# Side-chain edits in a nanobody designed against a putative Bacillota endonuclease

The starting design was a 119-residue nanobody (VHH), modelled with all three complementarity-determining regions (CDRs) against a putative endonuclease from Bacillota, of which the target sequence may be one domain. All structures, and every judgement that binding rose, fell or held, were computed rather than measured. Numbering is sequential along each chain and follows no antibody scheme.

Target: MKTKHYIYILECSDKTLYTGYTNDLENRLKAHNEGKGAKYTKSRLPVKMVYSETFDDKKEAMSREWFIKHRLTREEKLELIKKGKPL

Starting design: EVQLLESGGGEVQPGGSLRLSCAASGFSFSISRMSWYRQAPGKQREWVSHITLGDYTDYAESVKGRFTISRDNAKNTLYLQMSSLRAEDTAVYYCARSFGYSSSSPDVWGQGTLVTVKP

Co-folded model of the target and the binder:
């Protein structure tokens, strides 16, 4: 399988949202729920993957991750999750 | 190997109901966006419905209120409950996977199951 790049949103146990990047969605979700993912999610387990986007280009994926983290409100992130696609 | 296998197609009378199933294997079903498409004879394949990772659903206007998409992550199975069937619903129905949202077509397709609505 050719390497794909993903951004994803997790819903944490406290209902907060975490945005990340990976090249392996399944493995990354396991890592988070094992407490090996990120400091933020480690104290907020379990986490559920509720949104993702796929890219062929790593820089594009990382740019999208940055945009979601820094330019979208919580309400806009929830709309992404509900639609299951970019707005 | 990633596989999708549709079943449940057949002949029904107008106004009838069918439930289609799609058995999935070889991938993480619960974190995939799953869709149904259909192709009527002589026409292009068209989107029918999808279900997101967060279990939100959407439908083509032509099937809203009549079709319901759902899934059972424990059984790795996608469903399409069809009711109030009409002649124009006659088509080969395809199960499809996108791994998260993609800008284009799904990346895995089943072989399809035929639904025929006859008087």
């Amino acid at each position: 399988m050719k390497t794909k790049h993903y951004i994803y949103i997790l819903e944490c146990s406290d209902k907060t949202l975490y945005t990340g990047y990976t090249n392996d969605l399944e493995n990354r979700l396991k890592a988070h729920n094992e407490g090996k993912g990120a400091k933020y999610t480690k104290s907020r387990l379990p986490v559920k993957m509720v949104y993702s986007e796929t890219f062929d280009d790593k820089k594009e994926a990382m740019s999208r991750e940055w945009f979601i983290k820094h330019r979208l409100t919580r309400e806009e992130k929830l709309e992404l999750i509900k639609k299951g696609k970019p707005l | 190997e990633v596989q999708l296998l549709e079943s449940g197609g057949g002949e029904v009378q107008p106004g009838g109901s069918l439930r289609l199933s799609c058995a999935a294997s070889g991938f993480s079903f619960s974190i995939s966006r799953m869709s149904w498409y259909r192709q009527a004879p002589g026409k292009q394949r068209e989107w029918v419905s999808h279900i997101t990772l967060g279990d939100y659903t959407d439908y083509a206007e032509s099937v809203k209120g009549r079709f319901t998409i759902s899934r059972d992550n424990a059984k790795n199975t996608l469903y399409l409950q069809m009711s109030s069937l009409r002649a124009e619903d006659t088509a080969v129905y395809y199960c499809a996977r996108s791994f998260g949202y993609s800008s284009s077509s799904p990346d895995v397709w089943g072989q399809g199951t035929l639904v025929t609505v006859k008087p």

In the binder's CDR1, S28 hydrogen-bonded to target E26, I31 lay against target L25, E26 and M49, and R33 bonded to the backbone of target G84. In CDR2, L53 covered target M49, V50 and Y51, while Y56 rested on target I81 and K82. In CDR3, F99 met target Y6 and L25, and Y101 paired its backbone with that of target S52 and T54 while leaning on target K85 and P86. Each variant was made by editing the template, meaning the best binder design up to that point.

(1) The prediction for Y56→W with G100→S was weaker binding. Binder Y56 had rested on the target helix at I81 and K82, and G100 had grazed target strand residues S52 and T54. Both edits added bulk, which may have crowded these surfaces, but the variant could not be placed reliably, so the cause remained open. The starting design stayed the template.

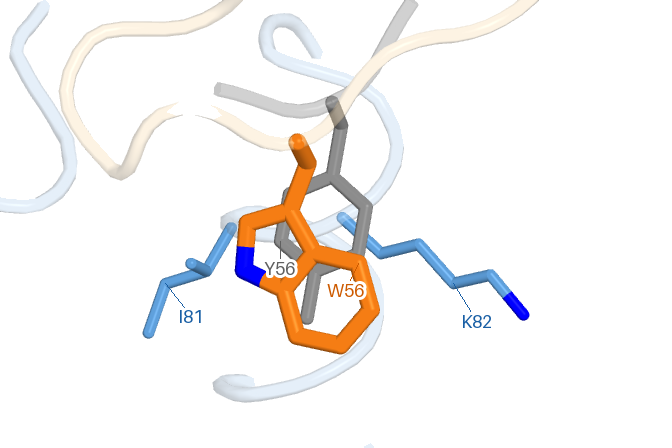
Y56→W beside target I81 and K82, with the old side chain gray, the new one orange and target residues blue. Here and below, any dashes link polar atoms that lie close in one sampled model; the description keeps to bonds found in a majority of the models.

(2) With S28→R and Y101→W in place, binding was expected to decrease relative to the template. Binder S28 had hydrogen-bonded to target E26, and Y101 had joined the target strand while contacting K85 and P86. Arginine can in principle pair with glutamate, but no dependable model emerged to show such a pair or to locate the larger ring. Neither edit was kept.

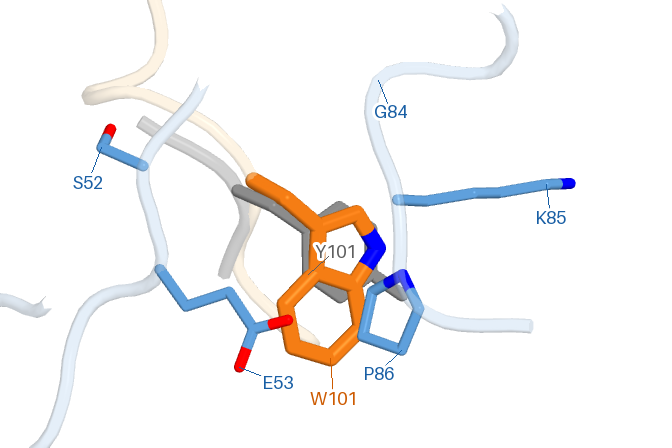
Y101→W with target S52, E53, G84, K85 and P86.

(3) Benchmarked against the template, the variant carrying R33→Y and F99→W ranked higher for predicted binding. Binder Y33 retained arginine's hydrogen bond to the target G84 backbone, settled against that residue and added a bond to the target S52 backbone. W99 kept target Y6 and L25, reached E26 and bonded through its own backbone to S52. Elsewhere, the binder's G100 backbone gained a bond to target T54, and binder Y56 exchanged target I81 for K83. The new rings plausibly filled the interface better, although their contributions could not be separated. This variant became the template.

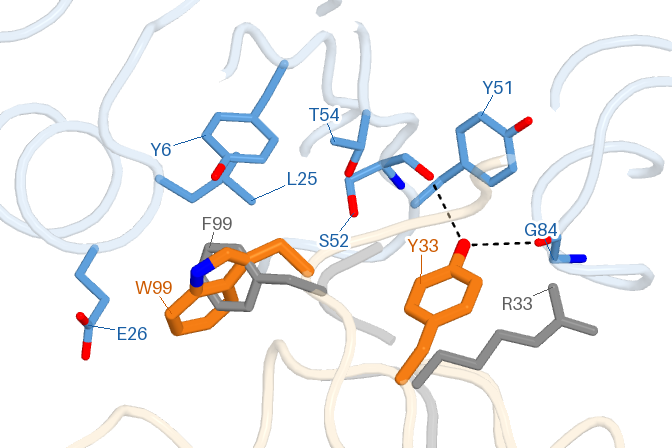
F99→W and R33→Y with target Y6, L25, E26, S52 and G84.

(4) As a result of Y33→H and T52→Y, much predicted affinity was lost. Binder Y33 had bridged the backbones of target S52 and G84, and binder T52 had also lain against G84. Histidine may have been too short for that bridge, or the new tyrosine too large beside it, but the complex was too uncertain to tell. The template was unchanged.

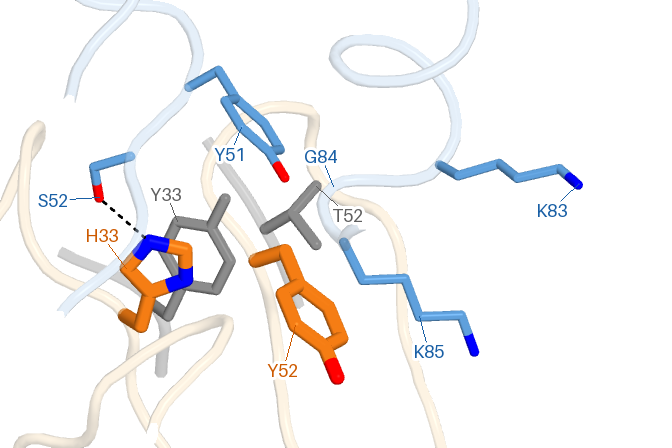
Y33→H and T52→Y with target Y51, S52, K83, G84 and K85.

(5) The next variant combined S28→T and G54→V, which were predicted to help binding. Binder T28 preserved serine's contacts with target E26. Binder G54 had lacked a steady partner, whereas V54 nestled against target V50 and I81, a nonpolar patch spanning a strand and a helix. That packing was the likelier source of the gain, though it was not tested alone, and the gain came despite binder Y33 losing its bond to target G84. Both edits were carried forward.

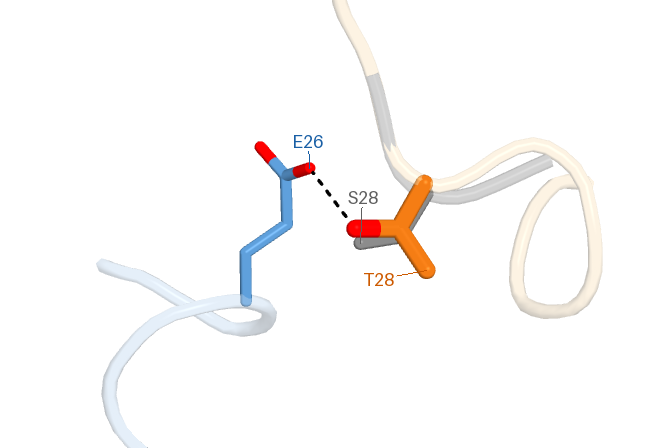
S28→T beside target E26.

(6) Introducing I31→H and W99→N sharply lowered the computed affinity. Binder I31 and W99 had together covered target Y6, L25, E26 and M49. Their more polar replacements made only glancing contacts, and binder T28 lost its backbone hydrogen bond to target E26. This largely hydrophobic patch appeared to need substantial nonpolar side chains over it. The variant was set aside.

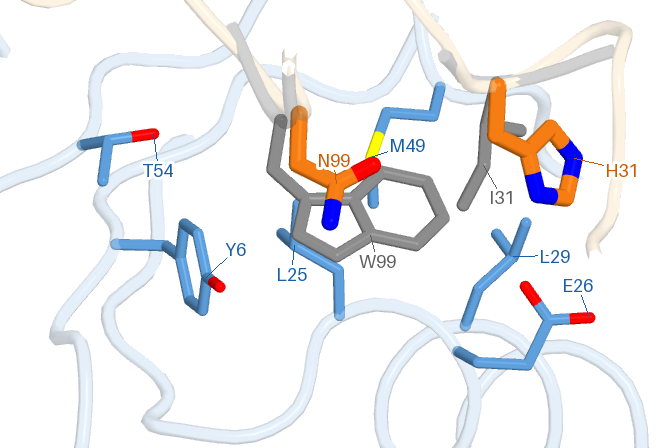
W99→N and I31→H with target Y6, L25, E26, L29, M49 and T54.

(7) The prediction for I31→W with Y101→H was much weaker binding. Tryptophan may have overfilled the space that binder I31 occupied by target L25, E26 and M49, while histidine offered less ring surface to target K85 and P86. Neither idea could be checked, because the binder found no trustworthy position. The template was retained.

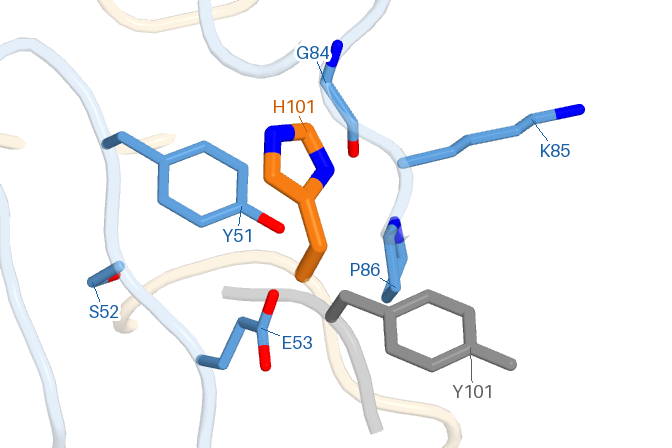
Y101→H with target Y51, S52, E53, G84, K85 and P86.

(8) Once T28→S and L53→S were made, binding was expected to fall below that of the template. Binder S28 reproduced threonine's contacts with target E26, but S53 only brushed target M49 and V50, which leucine had covered. Lost hydrophobic packing on the strand was therefore the more probable cause. Both edits were dropped.

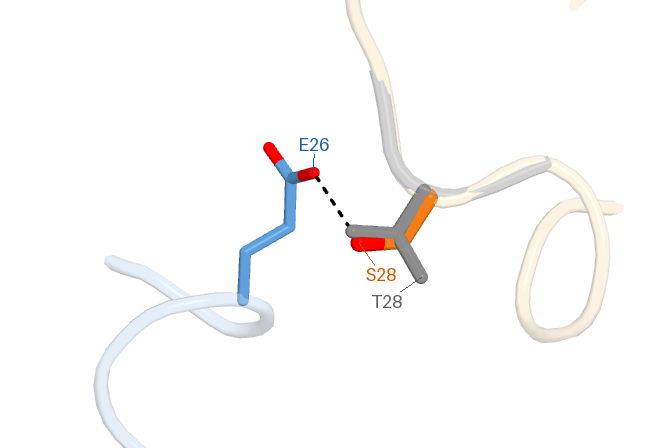
T28→S beside target E26.

(9) Compared with the template, the Y33→Q and V54→G variant ranked far lower for predicted binding. Binder Q33 lacked tyrosine's hydrogen bond to the target S52 backbone and scarcely reached G84. Binder G54 gave up valine's packing against target V50 and I81. Binder Y56 regained contact with I81, but this apparently could not offset two thinned sites, and the template stood.

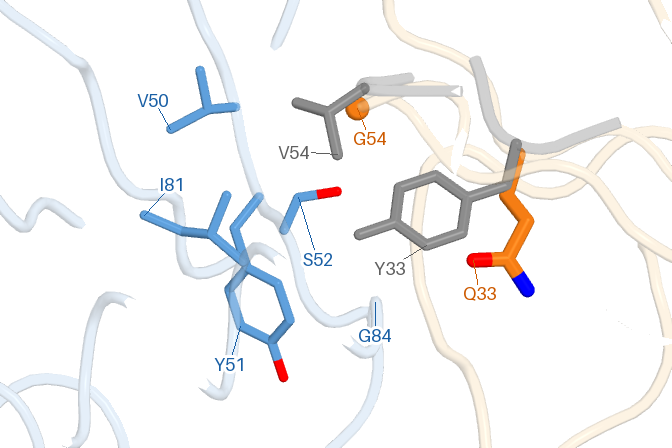
Y33→Q and V54→G with target V50, Y51, S52, I81 and G84.

(10) A large loss of modelled affinity followed from I31→V and Y33→H. Binder V31, one carbon smaller than isoleucine, held target M49 but no longer L25 or E26. H33 still lay against target G84 but made no bond to the S52 backbone, suggesting that a ring alone did not replace tyrosine's reach and hydroxyl group. Neither edit was adopted.

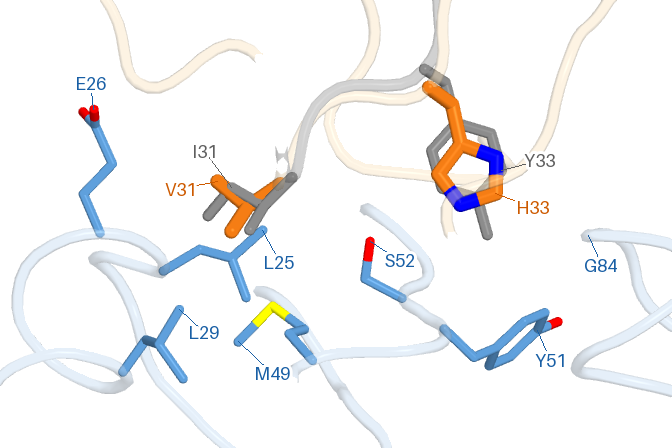
I31→V and Y33→H with target L25, E26, M49, S52 and G84.

(11) Introducing T28→Y and I31→V lowered the predicted affinity. Binder Y28 kept its packing and backbone bond with target E26 but lost the side-chain hydrogen bond, and V31 again held only target M49. Because this variant shared I31→V with the previous one and fell less far, T28→Y seemed less costly than Y33→H. The template did not change.

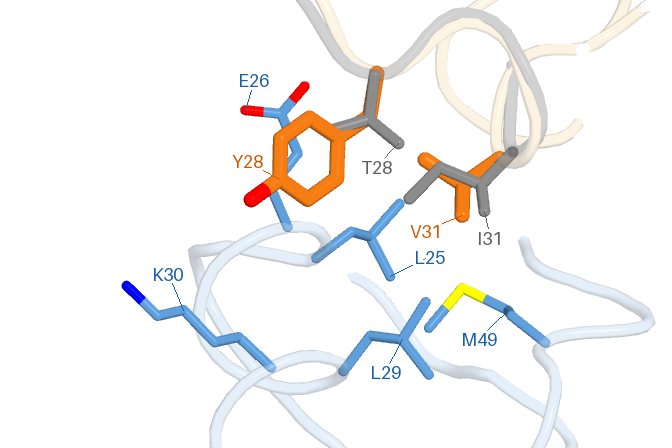
I31→V and T28→Y with target L25, E26, L29, K30 and M49.

(12) Together, I31→E and S102→R were predicted to weaken binding greatly. Binder I31 had sat against target L25, E26 and M49, whereas S102 had only skimmed target T54. A carboxylate would be poorly suited to nonpolar neighbours and another glutamate, but without a reliable model of the complex this remained an inference. The variant was discarded.

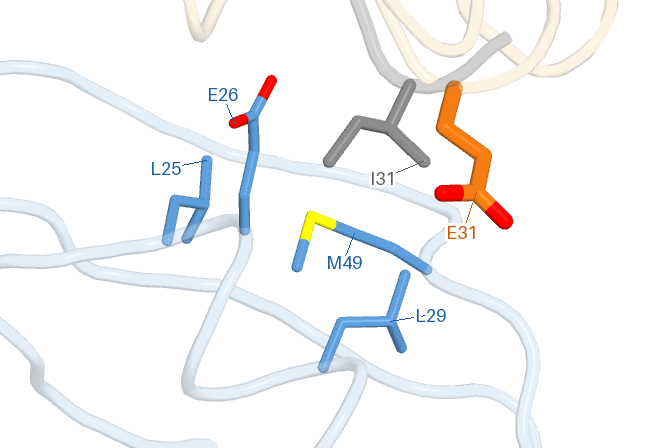
I31→E with target L25, E26, L29 and M49.

(13) With T28→H and S104→Q, binding was expected to decrease relative to the template. Like tyrosine, binder H28 stayed against target E26 and kept the backbone bond while losing the side-chain one. Binder position 104 had no persistent partner before or after, and I31 picked up target L29. The loss was consistent with E26 preferring a short hydroxyl-bearing neighbour. The template was kept.

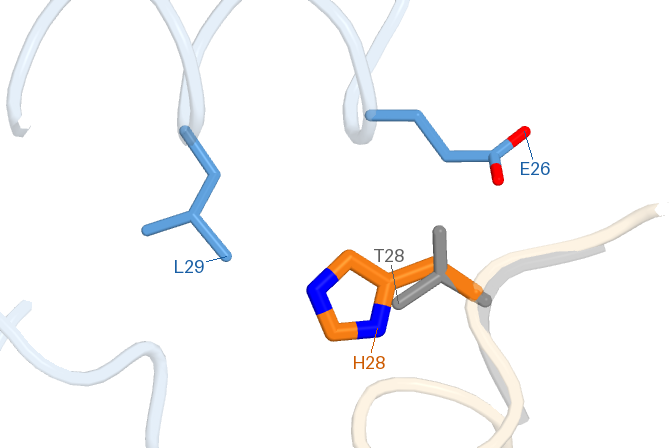
T28→H with target E26 and L29.

(14) Set against the template, the variant with Y33→R and W99→F ranked lower for computed binding. Both edits restored starting residues. Binder R33 bonded to the backbone of target G84 instead of S52 and no longer rested against G84. F99 still reached target Y6, L25 and E26, with its backbone bond going to target S52 rather than T54. The result agreed with variant 3, again without separating the two positions, and Y33 and W99 stayed.

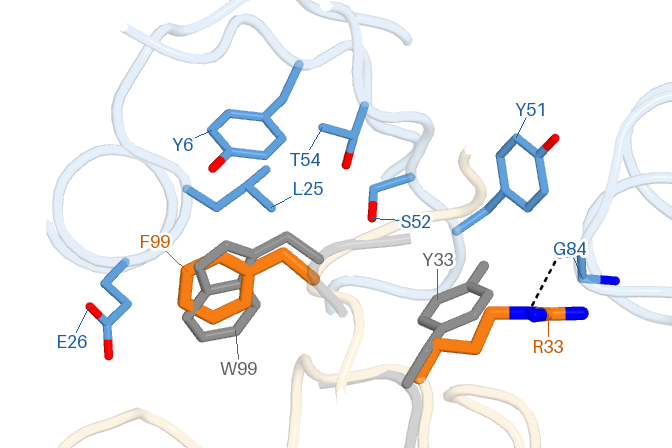
W99→F and Y33→R with target Y6, L25, E26, S52, T54 and G84.

(15) As a result of D55→G and S102→G, predicted affinity was gained. Contacts at the edited sites did not explain this: before and after, binder position 55 had no steady partner and position 102 merely grazed target T54. Nearby, binder S104 gained a hydrogen bond to target K4, while Y101 lost its backbone pairing with target S52. Glycine's flexibility may have let the loops settle differently. This variant became the template.

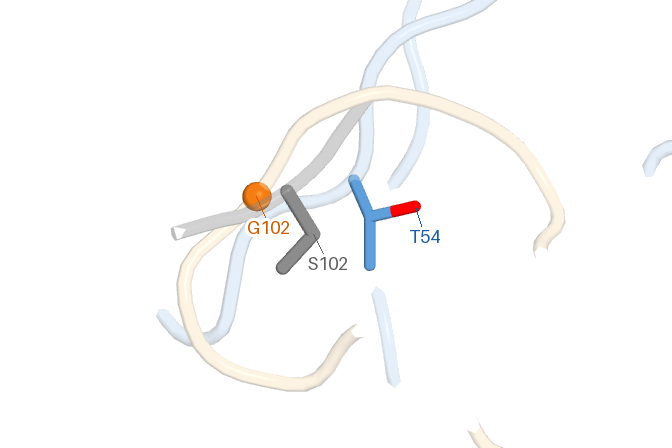
S102→G beside target T54.

(16) The next variant paired V54→G with G102→S, and was predicted to hurt binding severely. Binder G54 left target V50 and I81. Binder S102 pressed against target T54, but CDR3 lost three hydrogen bonds, from W99, G100 and S104 to target S52, T54 and K4, respectively. New contacts from binder Y33 and T52 to target G84, and from binder Y56 to target K83, apparently did not compensate. As in variant 9, removing the valine accompanied a large loss, and the template was retained.

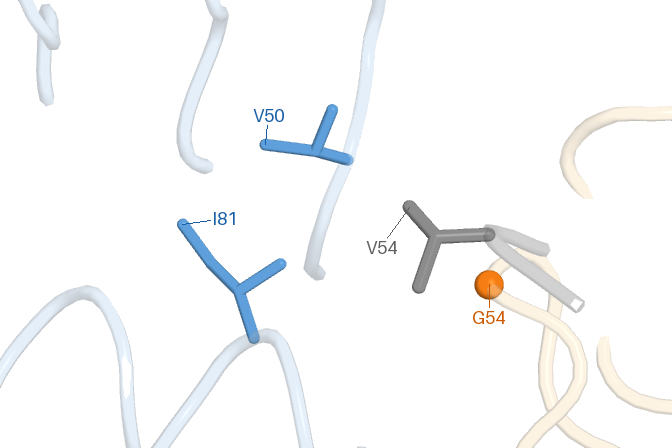
V54→G with target V50 and I81.

(17) Introducing G100→T and S104→D greatly lowered the expected affinity. Binder T100 lay against target S52, E53 and T54 and hydrogen-bonded to T54, but glycine's backbone bond was gone. Binder Y101 also lost its backbone pairing with target T54 and its contact with P86, suggesting that the added side chain displaced the loop from the strand. Binder D104 lost serine's bond to target K4 despite its complementary charge. Neither edit was kept.

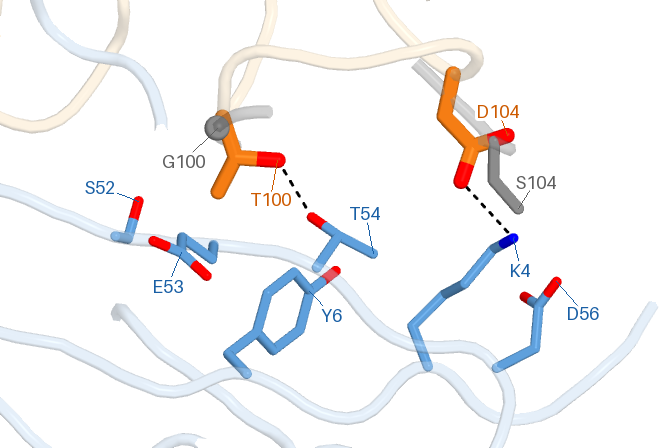
G100→T and S104→D with target K4, Y6, S52, E53, T54 and D56.

The best design overall was variant 15, which carried S28→T, R33→Y, G54→V, D55→G, F99→W and S102→G. It ranked far above the starting design for predicted binding, and its interface was modelled with confidence.

Final design: EVQLLESGGGEVQPGGSLRLSCAASGFTFSISYMSWYRQAPGKQREWVSHITLVGYTDYAESVKGRFTISRDNAKNTLYLQMSSLRAEDTAVYYCARSWGYGSSSPDVWGQGTLVTVKP

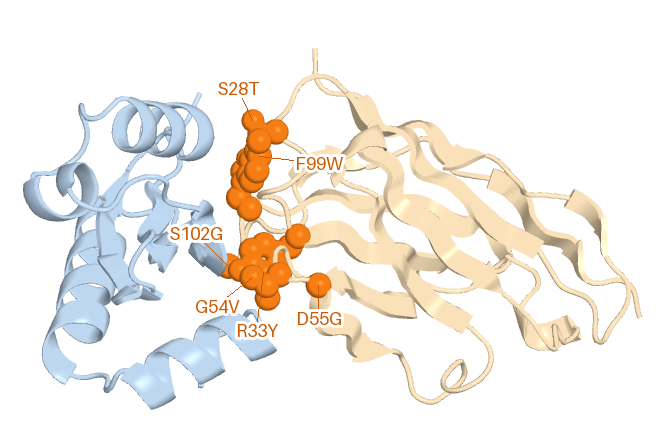
The whole final complex, with the target pale blue, the binder pale orange and side chains that differ from the start shown as orange spheres.

Because edits came in pairs, the preferences at individual positions were inferred. The predictions favored a binder that covered the target's nonpolar surface with well-fitted side chains: isoleucine at binder position 31 and tryptophan at 99 over target Y6, L25 and M49, with leucine at 53 and valine at 54 over target M49, V50 and I81. Among polar contacts, they favored tyrosine at binder position 33, reaching the target S52 backbone, and small hydroxyl-bearing residues at 28 and 104, facing target E26 and K4. Along the target strand, they favored glycine at binder position 100 and tyrosine at 101, both bonding through their backbones to target T54. Binder Y56 remained against target K82, and glycines at binder positions 55 and 102 were favored as a pair, probably for indirect reasons.

The predictions disfavored variants that put smaller, polar or charged residues at the hydrophobic positions, replaced binder Y33, or added a side chain at 100. Extra bulk was no general remedy, since variants with large residues at binder position 28, or tryptophan at 31, 56 or 101, also ranked lower.